The target was a histidine triad protein, or possibly one domain of it. The site lay mostly toward its C-terminal end, where helices and loops present a hydrophobic patch beside a run of charged side chains.

Target sequence: MDQVFAPWRIEWVERSGKNPDVEECVFCELPEWDDDRENRLLAENDHAYVLLNNYPYNPGHAMVIPRAHSGAYGDLDDAALLDHAHLKQRTIDAMDAAFDPDGYNVGLNLGGSAAGGSIDDHLHTHVVPRWSGDNNFMAVISDTKVIVEALEDSYDRLHDAFADQSGATVTDSDDAVSFS

The starting design was a helical minibinder of 94 residues: HYAYSYQAEMLARALFKQYKKSGDDPEKLEETIRKLFDQFFDFAKSHKGNPEIYESTARFFESLALEIAREFEENGAPLPDRVIDLIEDFLRRR

This is the structural model for those sequences.
């Protein structure tokens, strides 16, 4: 009867046409790619970054990802732990400013194993804004062009919210907001 | 304010932007909204044993219908008659 609902269990889908090699981890490579906006990279600090989820549970669903390639939370060193935690805090603050949700689900899947899966081998913390009475409505529209416009709107609003935070460095509206 | 309102507002803005990118094409707008409403009914069918999910989903799409009209009005754009008819048919059927 009691099922722990984990909205972040929506599968991550790798971007087609970029580094499809099964030995490469998309979360390791993505911060090195050009075109932060196109790749949905919102914000970063020295050891972590924030990515807008292409398959959101709700508007604004994002992930906070340590740069270090580790599937084990206990393997992150202190600098990575602190940077990851600080970006989670900044992400929630940005969502408050951008969307004013009623609450949040924050979590990650630990200990899942997949043969050769790079995503299960690289930690990514979901931050999902929630509204009273919501359901996974974004899944209902996920195969329409409307999802693309919704993602662009979410990106713009979150990027502006990150850019307004103390310590933000912004070089271009198409570049991720940097906190160093 | 309304939890459904913000989600519906964002989606209505996305629909309006898509409409403008299509060159104000009323047939493409109608097709897109019809697809969204059809996905509502498919989603509702897959959760038929849970009336709470059905009602919650129906309220969201009612809010979406209202926010689409509001978004077009706020941008000074008339909502095409075909889309008005589609929205009214959805509200009648749900």

On the target, the hydrophobic patch included F137, M138, V140, I141, V146, I147, A150 and L151, with W131, N135 and the loop from P56 to P59 nearby. The charged residues were K145, E149, E152, D153 and R157. Every structure here was computed, and every rise, fall or lack of change in affinity is a computational estimate rather than a measurement. The starting design could not be placed on the target with confidence.

Round 1 made A3P, in the binder's N-terminal loop, and K35D, in helix 2, and predicted affinity rose. The binder now had a defined position, with P3 grazing the target's S132 and D35 grazing T144. Proline stiffens a backbone and K35D reverses a charge, but such light contacts explained little, and neither edit was tested alone. Both were carried forward in the working design.

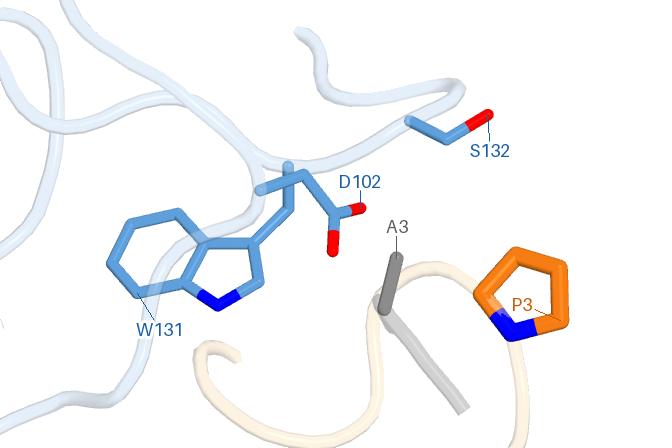
A3P near the target's D102, W131 and S132, with the old side chain in gray, the new one in orange and target residues in blue. Each close-up shows one of several predicted models, with close polar atoms joined by dashes; the text goes by what most predictions agree on, which may be fewer bonds.

Round 2 paired L36I in helix 2 with T57V in helix 3, and predicted affinity fell. L36 had rested against the target's I141, while T57 had just reached F137. The variant could not be placed reliably. Isoleucine is as hydrophobic as leucine but branches closer to the backbone, so it may have fitted I141 less well, though T57V could also have been responsible. Neither edit was kept.

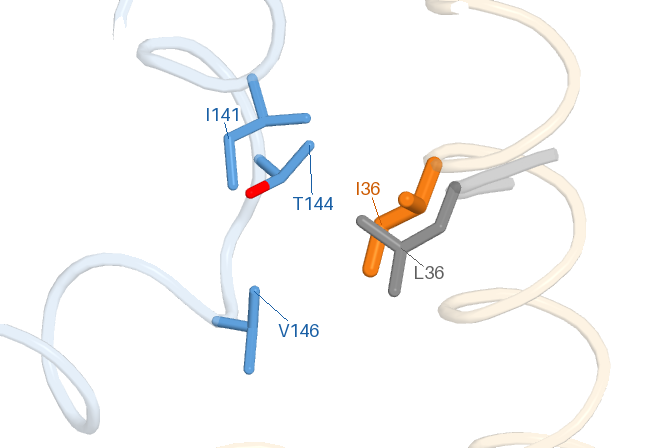
L36I with the target's I141, T144 and V146.

In round 3, L36I came with F40W, also in helix 2, and predicted affinity fell again. Tryptophan lay against the target's V140, which phenylalanine had only brushed, and the binder's Q7 and M10 gained contact with W131 and F137, respectively. However, I36 only skimmed I141, T144 and V146. Looser packing at I141 may have outweighed the gains, and the pair was dropped.

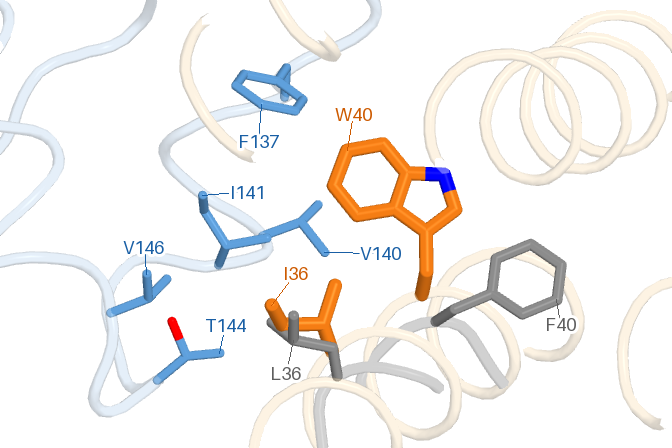
L36I and F40W with the target's F137, V140, I141, T144 and V146.

Round 4 put Q7D and L11D into helix 1, and predicted affinity fell sharply. Q7 had hydrogen-bonded to the target's N58 and the backbone of N135 while lying against P59 and F137. L11 had covered I141 and V146. With the aspartates, no dependable binding position was found. Short, charged side chains are costly to bury, which probably made them a poor match for this largely nonpolar surface. Both edits were discarded.

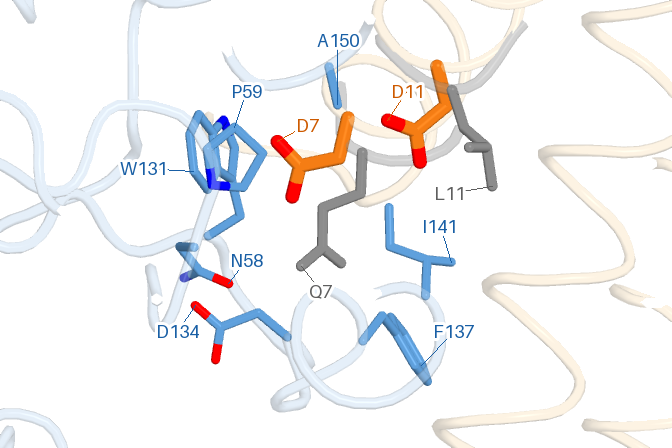
Q7D and L11D laid onto the earlier design's pose, with target residues including N58, P59, F137 and I141.

Round 5 tried Y6A and K21M, at opposite ends of helix 1, and predicted affinity held about level. Alanine kept the contact with the target's W131 but gave up P59 and F99, while methionine lost lysine's salt bridges to E149 and E152. New packing of the binder's Q7 against M138 and T57 against F137 may have compensated. The working design stayed as it was.

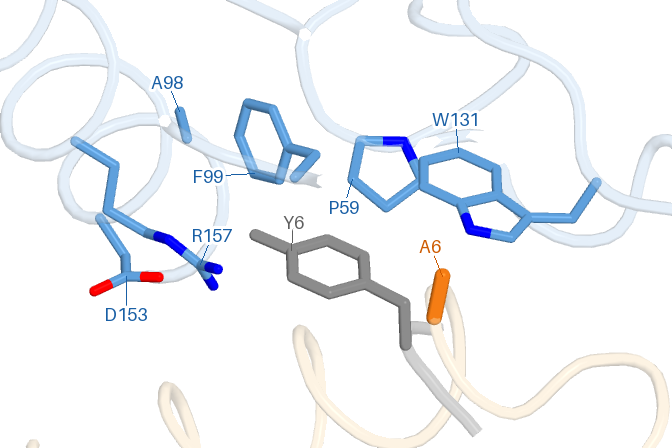
Y6A with target residues including P59, F99 and W131.

Round 6 combined K21R with L36I, and the fall in predicted affinity was large. K21 had paired with the target's E149 and E152, and L36 had sat against I141, but the variant had no trustworthy placement. Arginine preserves the positive charge, so side-chain shape was the likelier problem. L36I had now appeared in three losing variants, which cast suspicion on it without isolating it. Neither edit went forward.

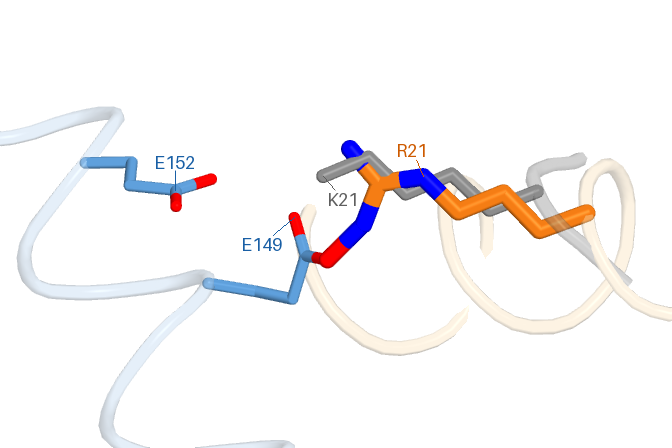
K21R with the target's E149 and E152.

Round 7 made I53V and S56A in helix 3, and predicted affinity fell. The shorter valine lost a faint contact with the target's N135. Alanine, lacking a hydroxyl, could not keep serine's hydrogen bond to that same residue and merely grazed F137. Losing hold of N135 was a plausible cause, and the edits were set aside.

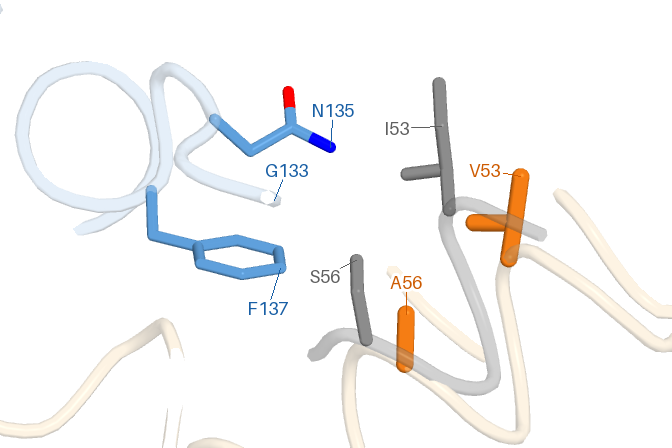
S56A and I53V with the target's G133, N135 and F137.

With R13A in helix 1 and T57V in helix 3, round 8 brought a fall in predicted affinity. R13 had formed a salt bridge with the target's D153 and lain alongside R157, despite their like charges. Alanine could offer neither the charge nor the reach, and the binder's position became uncertain. The lost bridge may have mattered, but T57V had also accompanied a loss of placement in round 2. Both edits were dropped.

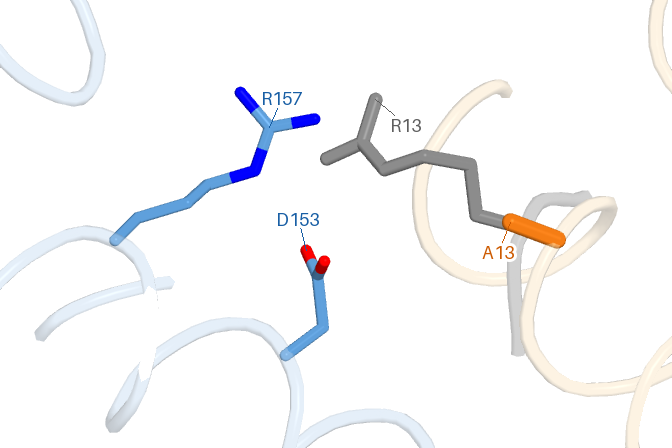
R13A with the target's D153 and R157.

Round 9 introduced R13Y and L15P in helix 1, and predicted affinity fell. Tyrosine removed the charge that had paired with the target's D153, and proline replaced a leucine that had rested on V146. Proline also lacks the backbone hydrogen-bond donor that a helix needs, so it may have distorted this one. The variant could not be placed confidently and was not kept.

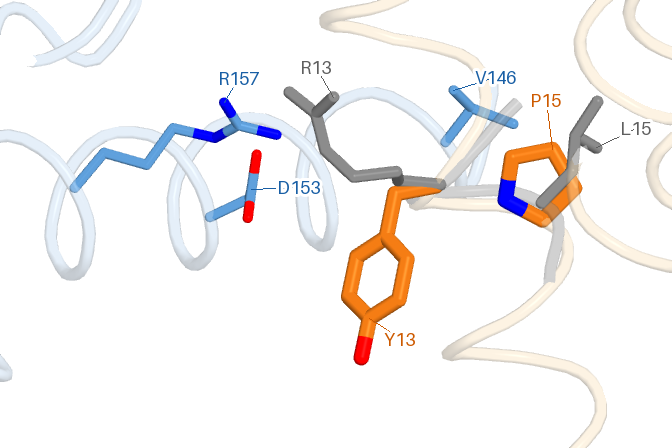
R13Y and L15P with the target's V146, D153 and R157.

Round 10 joined Q18I in helix 1 to K28E in helix 2, and predicted affinity rose. Where glutamine had only skimmed the target's K145, V146 and E149, isoleucine settled against them, a reasonable match for a valine and the nonpolar stems of charged residues. K28 had made no lasting contact, whereas E28 formed a salt bridge with K145. The binder's Q39 also gained a hydrogen bond to S142, although Q7 lost its bond to N58. Either edit could have driven the gain, and both entered the working design.

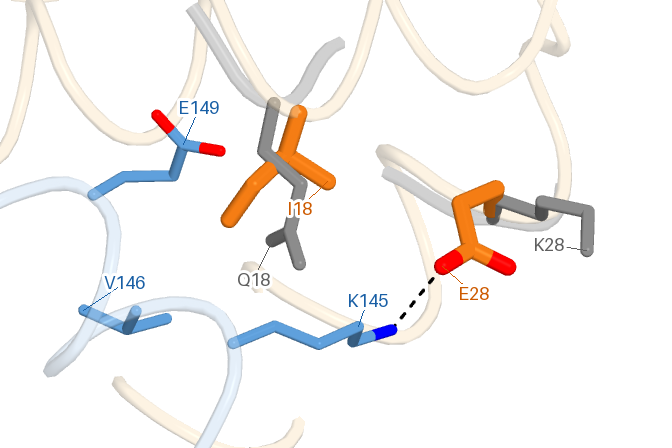
Q18I and K28E with the target's K145, V146 and E149.

Round 11 tested Y4S, in the N-terminal loop, with F40W, and predicted affinity was essentially unchanged. Y4 had lain across the target's S132, G133, D134 and F137 and hydrogen-bonded to the G133 backbone, all of which serine gave up. W40 kept F137 but lost V140, while the binder's L11 gained M138. That so much could go at little cost suggested Y4 was not essential. The edits were not adopted.

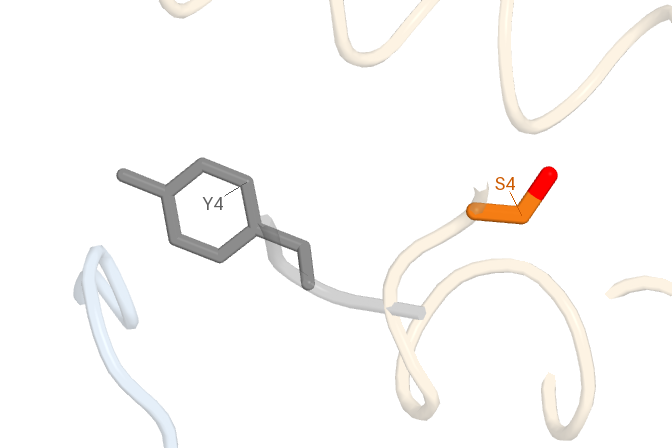
Y4S with the old binder laid onto the new pose and no target residue close enough to be drawn.

Round 12 brought together M10K in helix 1 and S56A, and predicted affinity fell. M10 had nestled among the target's P59, M138, A150 and D153. Lysine retained only P59 from that group and added a hydrogen bond to S154, probably a poor return for putting a charge in a mostly hydrophobic spot. S56 no longer bonded to N135 in the working design, so M10K was the likelier cause. Neither edit was retained.

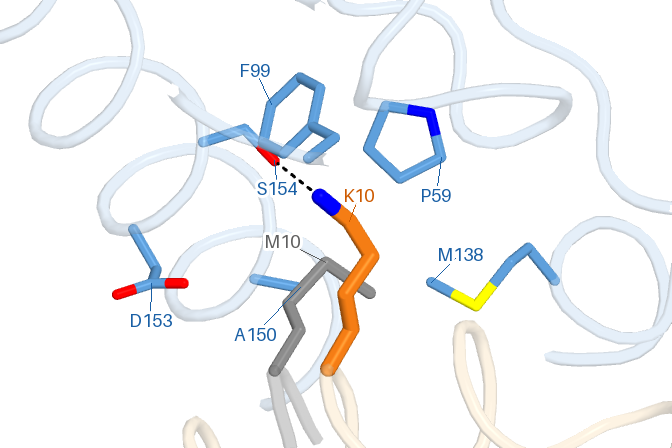
M10K with target residues including P59, M138, A150 and S154.

Round 13 made the single edit A14G in the middle of helix 1, and predicted affinity fell. Alanine had pressed against the target's E149, whereas glycine only brushed E149 and V146. Elsewhere, the binder's M10 lost D153 and F40 lost V140, although Q7 regained N58 and E9 paired with R157. In this setting, removing the methyl group may have left space unfilled and loosened the helix. The working design kept alanine.

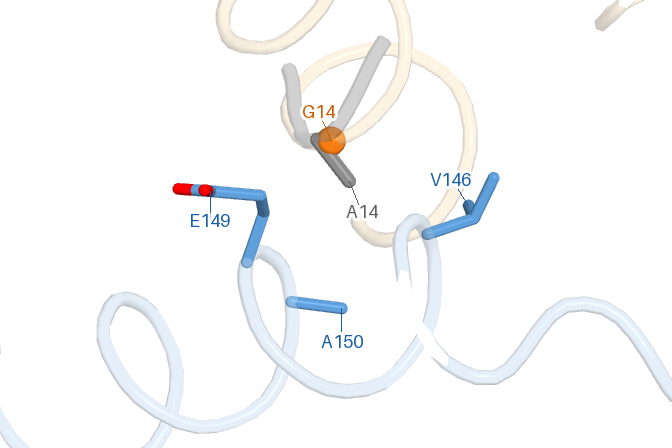
A14G with the target's V146, E149 and A150.

Round 14 combined M10F with A14G, and predicted affinity rose. Phenylalanine kept the target's P59, M138 and A150 and exchanged D153 for I147 and L151, a more uniformly hydrophobic set of neighbors. G14 again made only glancing contacts, and Q7 recovered its hydrogen bonds to N58 and the N135 backbone. Since A14G alone had been unfavorable, the gain depended on M10F. Positions 10 and 14 lie one helical turn apart, so glycine may have given the ring room to settle. Both edits were carried forward.

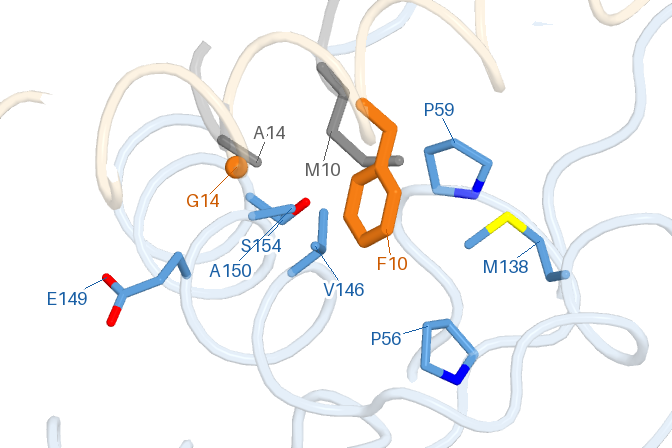
M10F and A14G with target residues including P56, P59, M138, V146 and A150.

In round 15, Y6A was paired with D81Q in helix 4, and predicted affinity rose. Position 6 lay against the target's W131 before and after, position 81 made no lasting contact in either form, and Y4 lost its contact with N135. The contacts did not explain the gain. Unlike in round 5, Y6 had already lost P59 and F99, so trimming it may have cost less. Both edits joined the working design.

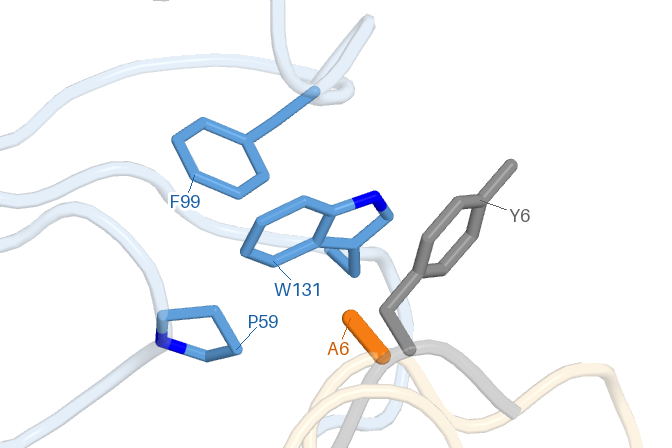
Y6A with the target's P59, F99 and W131.

Round 16 tried G14A with D35I in helix 2, and predicted affinity fell. Locally both looked helpful, since alanine sat against the target's E149 and A150, and isoleucine removed a negative charge near D143. However, F10 lost its packing against L151, as did R13 against D153 and L15 against V146. With phenylalanine at position 10, the added methyl may have propped helix 1 away from the surface, though an effect of D35I could not be excluded. The pair was dropped.

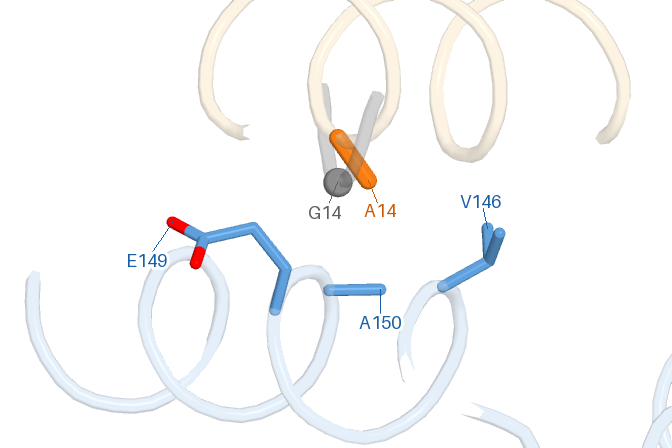
G14A with the target's V146, E149 and A150.

Round 17 made K17R alone, in helix 1, and predicted affinity rose. Lysine had lain along the target's E149, E152 and D153 without a salt bridge. Arginine stayed against E149 and E152, formed a salt bridge with E149 and hydrogen-bonded to its backbone. Its broad guanidinium group probably suited this acidic patch well enough to offset the loss of K21's bridge to E152 and Q39's bond to the D143 backbone. The edit was kept.

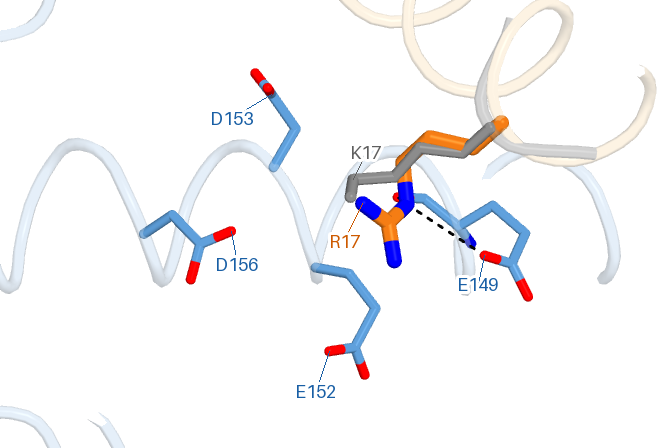
K17R with the target's E149, E152, D153 and D156.

Round 18 placed L15Q and R17M in helix 1, and predicted affinity fell steeply. Glutamine still met the target's V146, but brought a polar group to a nonpolar partner. Methionine stayed against E149 without the salt bridge or backbone hydrogen bond. The binder shifted, and A6 lost P59 while Q7 lost M138 and its bond to N135. Weaker anchoring in one part of the helix may thus have unsettled the rest. Neither edit was kept.

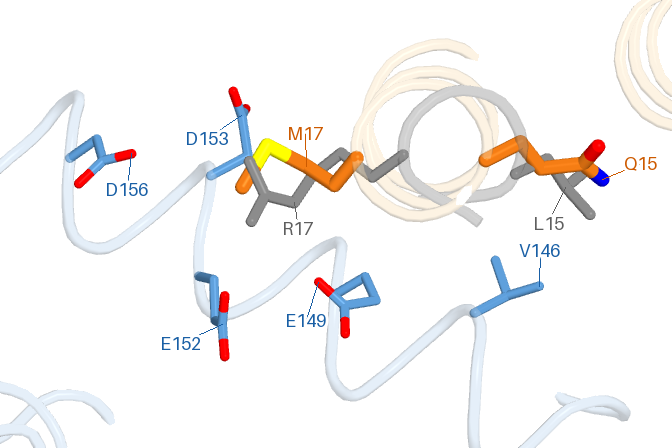
R17M and L15Q with the target's V146, E149, E152, D153 and D156.

The best design overall came from round 17 and carried A3P, Y6A, M10F, A14G, K17R, Q18I, K28E, K35D and D81Q. Its interface was modelled with confidence, and its predicted affinity was far above that of the start.

Final sequence: HYPYSAQAEFLARGLFRIYKKSGDDPEELEETIRDLFDQFFDFAKSHKGNPEIYESTARFFESLALEIAREFEENGAPLPQRVIDLIEDFLRRR

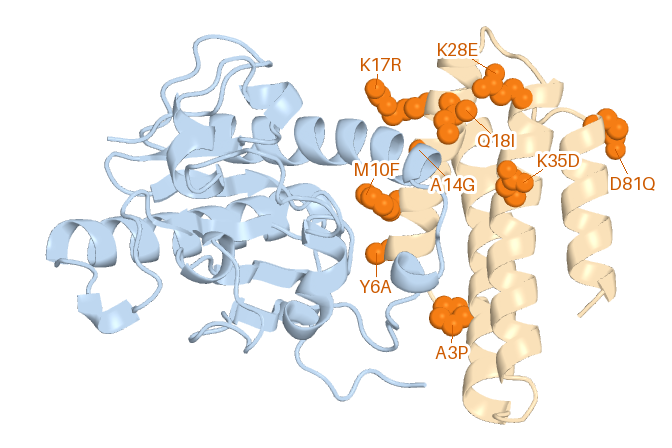
The whole final complex, with the target in pale blue, the binder in pale orange and side chains that differ from the start as orange spheres.

The predictions favored a binder whose helix 1 spanned both the hydrophobic patch and its acidic edge. At binder position 10 they favored an aromatic ring, seated among the target's P56, P59, M138, I147, A150 and L151, apparently with glycine at 14 beside it. Glutamine at 7 supplied neutral hydrogen bonds to N58 and the backbones of Y57, N135 and F137. Aliphatic side chains at 11, 15 and 18 covered the surface around I141 and V146. Positive charges met the acidic edge, with R13 facing D153, and R17 and K21 facing E149. In support, the binder's L36, F40, F43, T57 and F60 covered the target's F137, V140 and I141, while Q39 hydrogen-bonded to S142. Positions 4 and 6 appeared to tolerate small side chains.

The predictions disfavored variants that put charge at binder positions 7, 10 or 11, removed it from 13 or 17, or placed proline or glutamine at 15. Variants with the seemingly mild L36I, T57V, S56A or K21R also fared poorly. These warnings came from paired edits, so the blame remained uncertain. The single edits gave the clearest guidance: the predictions favored arginine over lysine at 17, and went against glycine at 14 while position 10 still held methionine.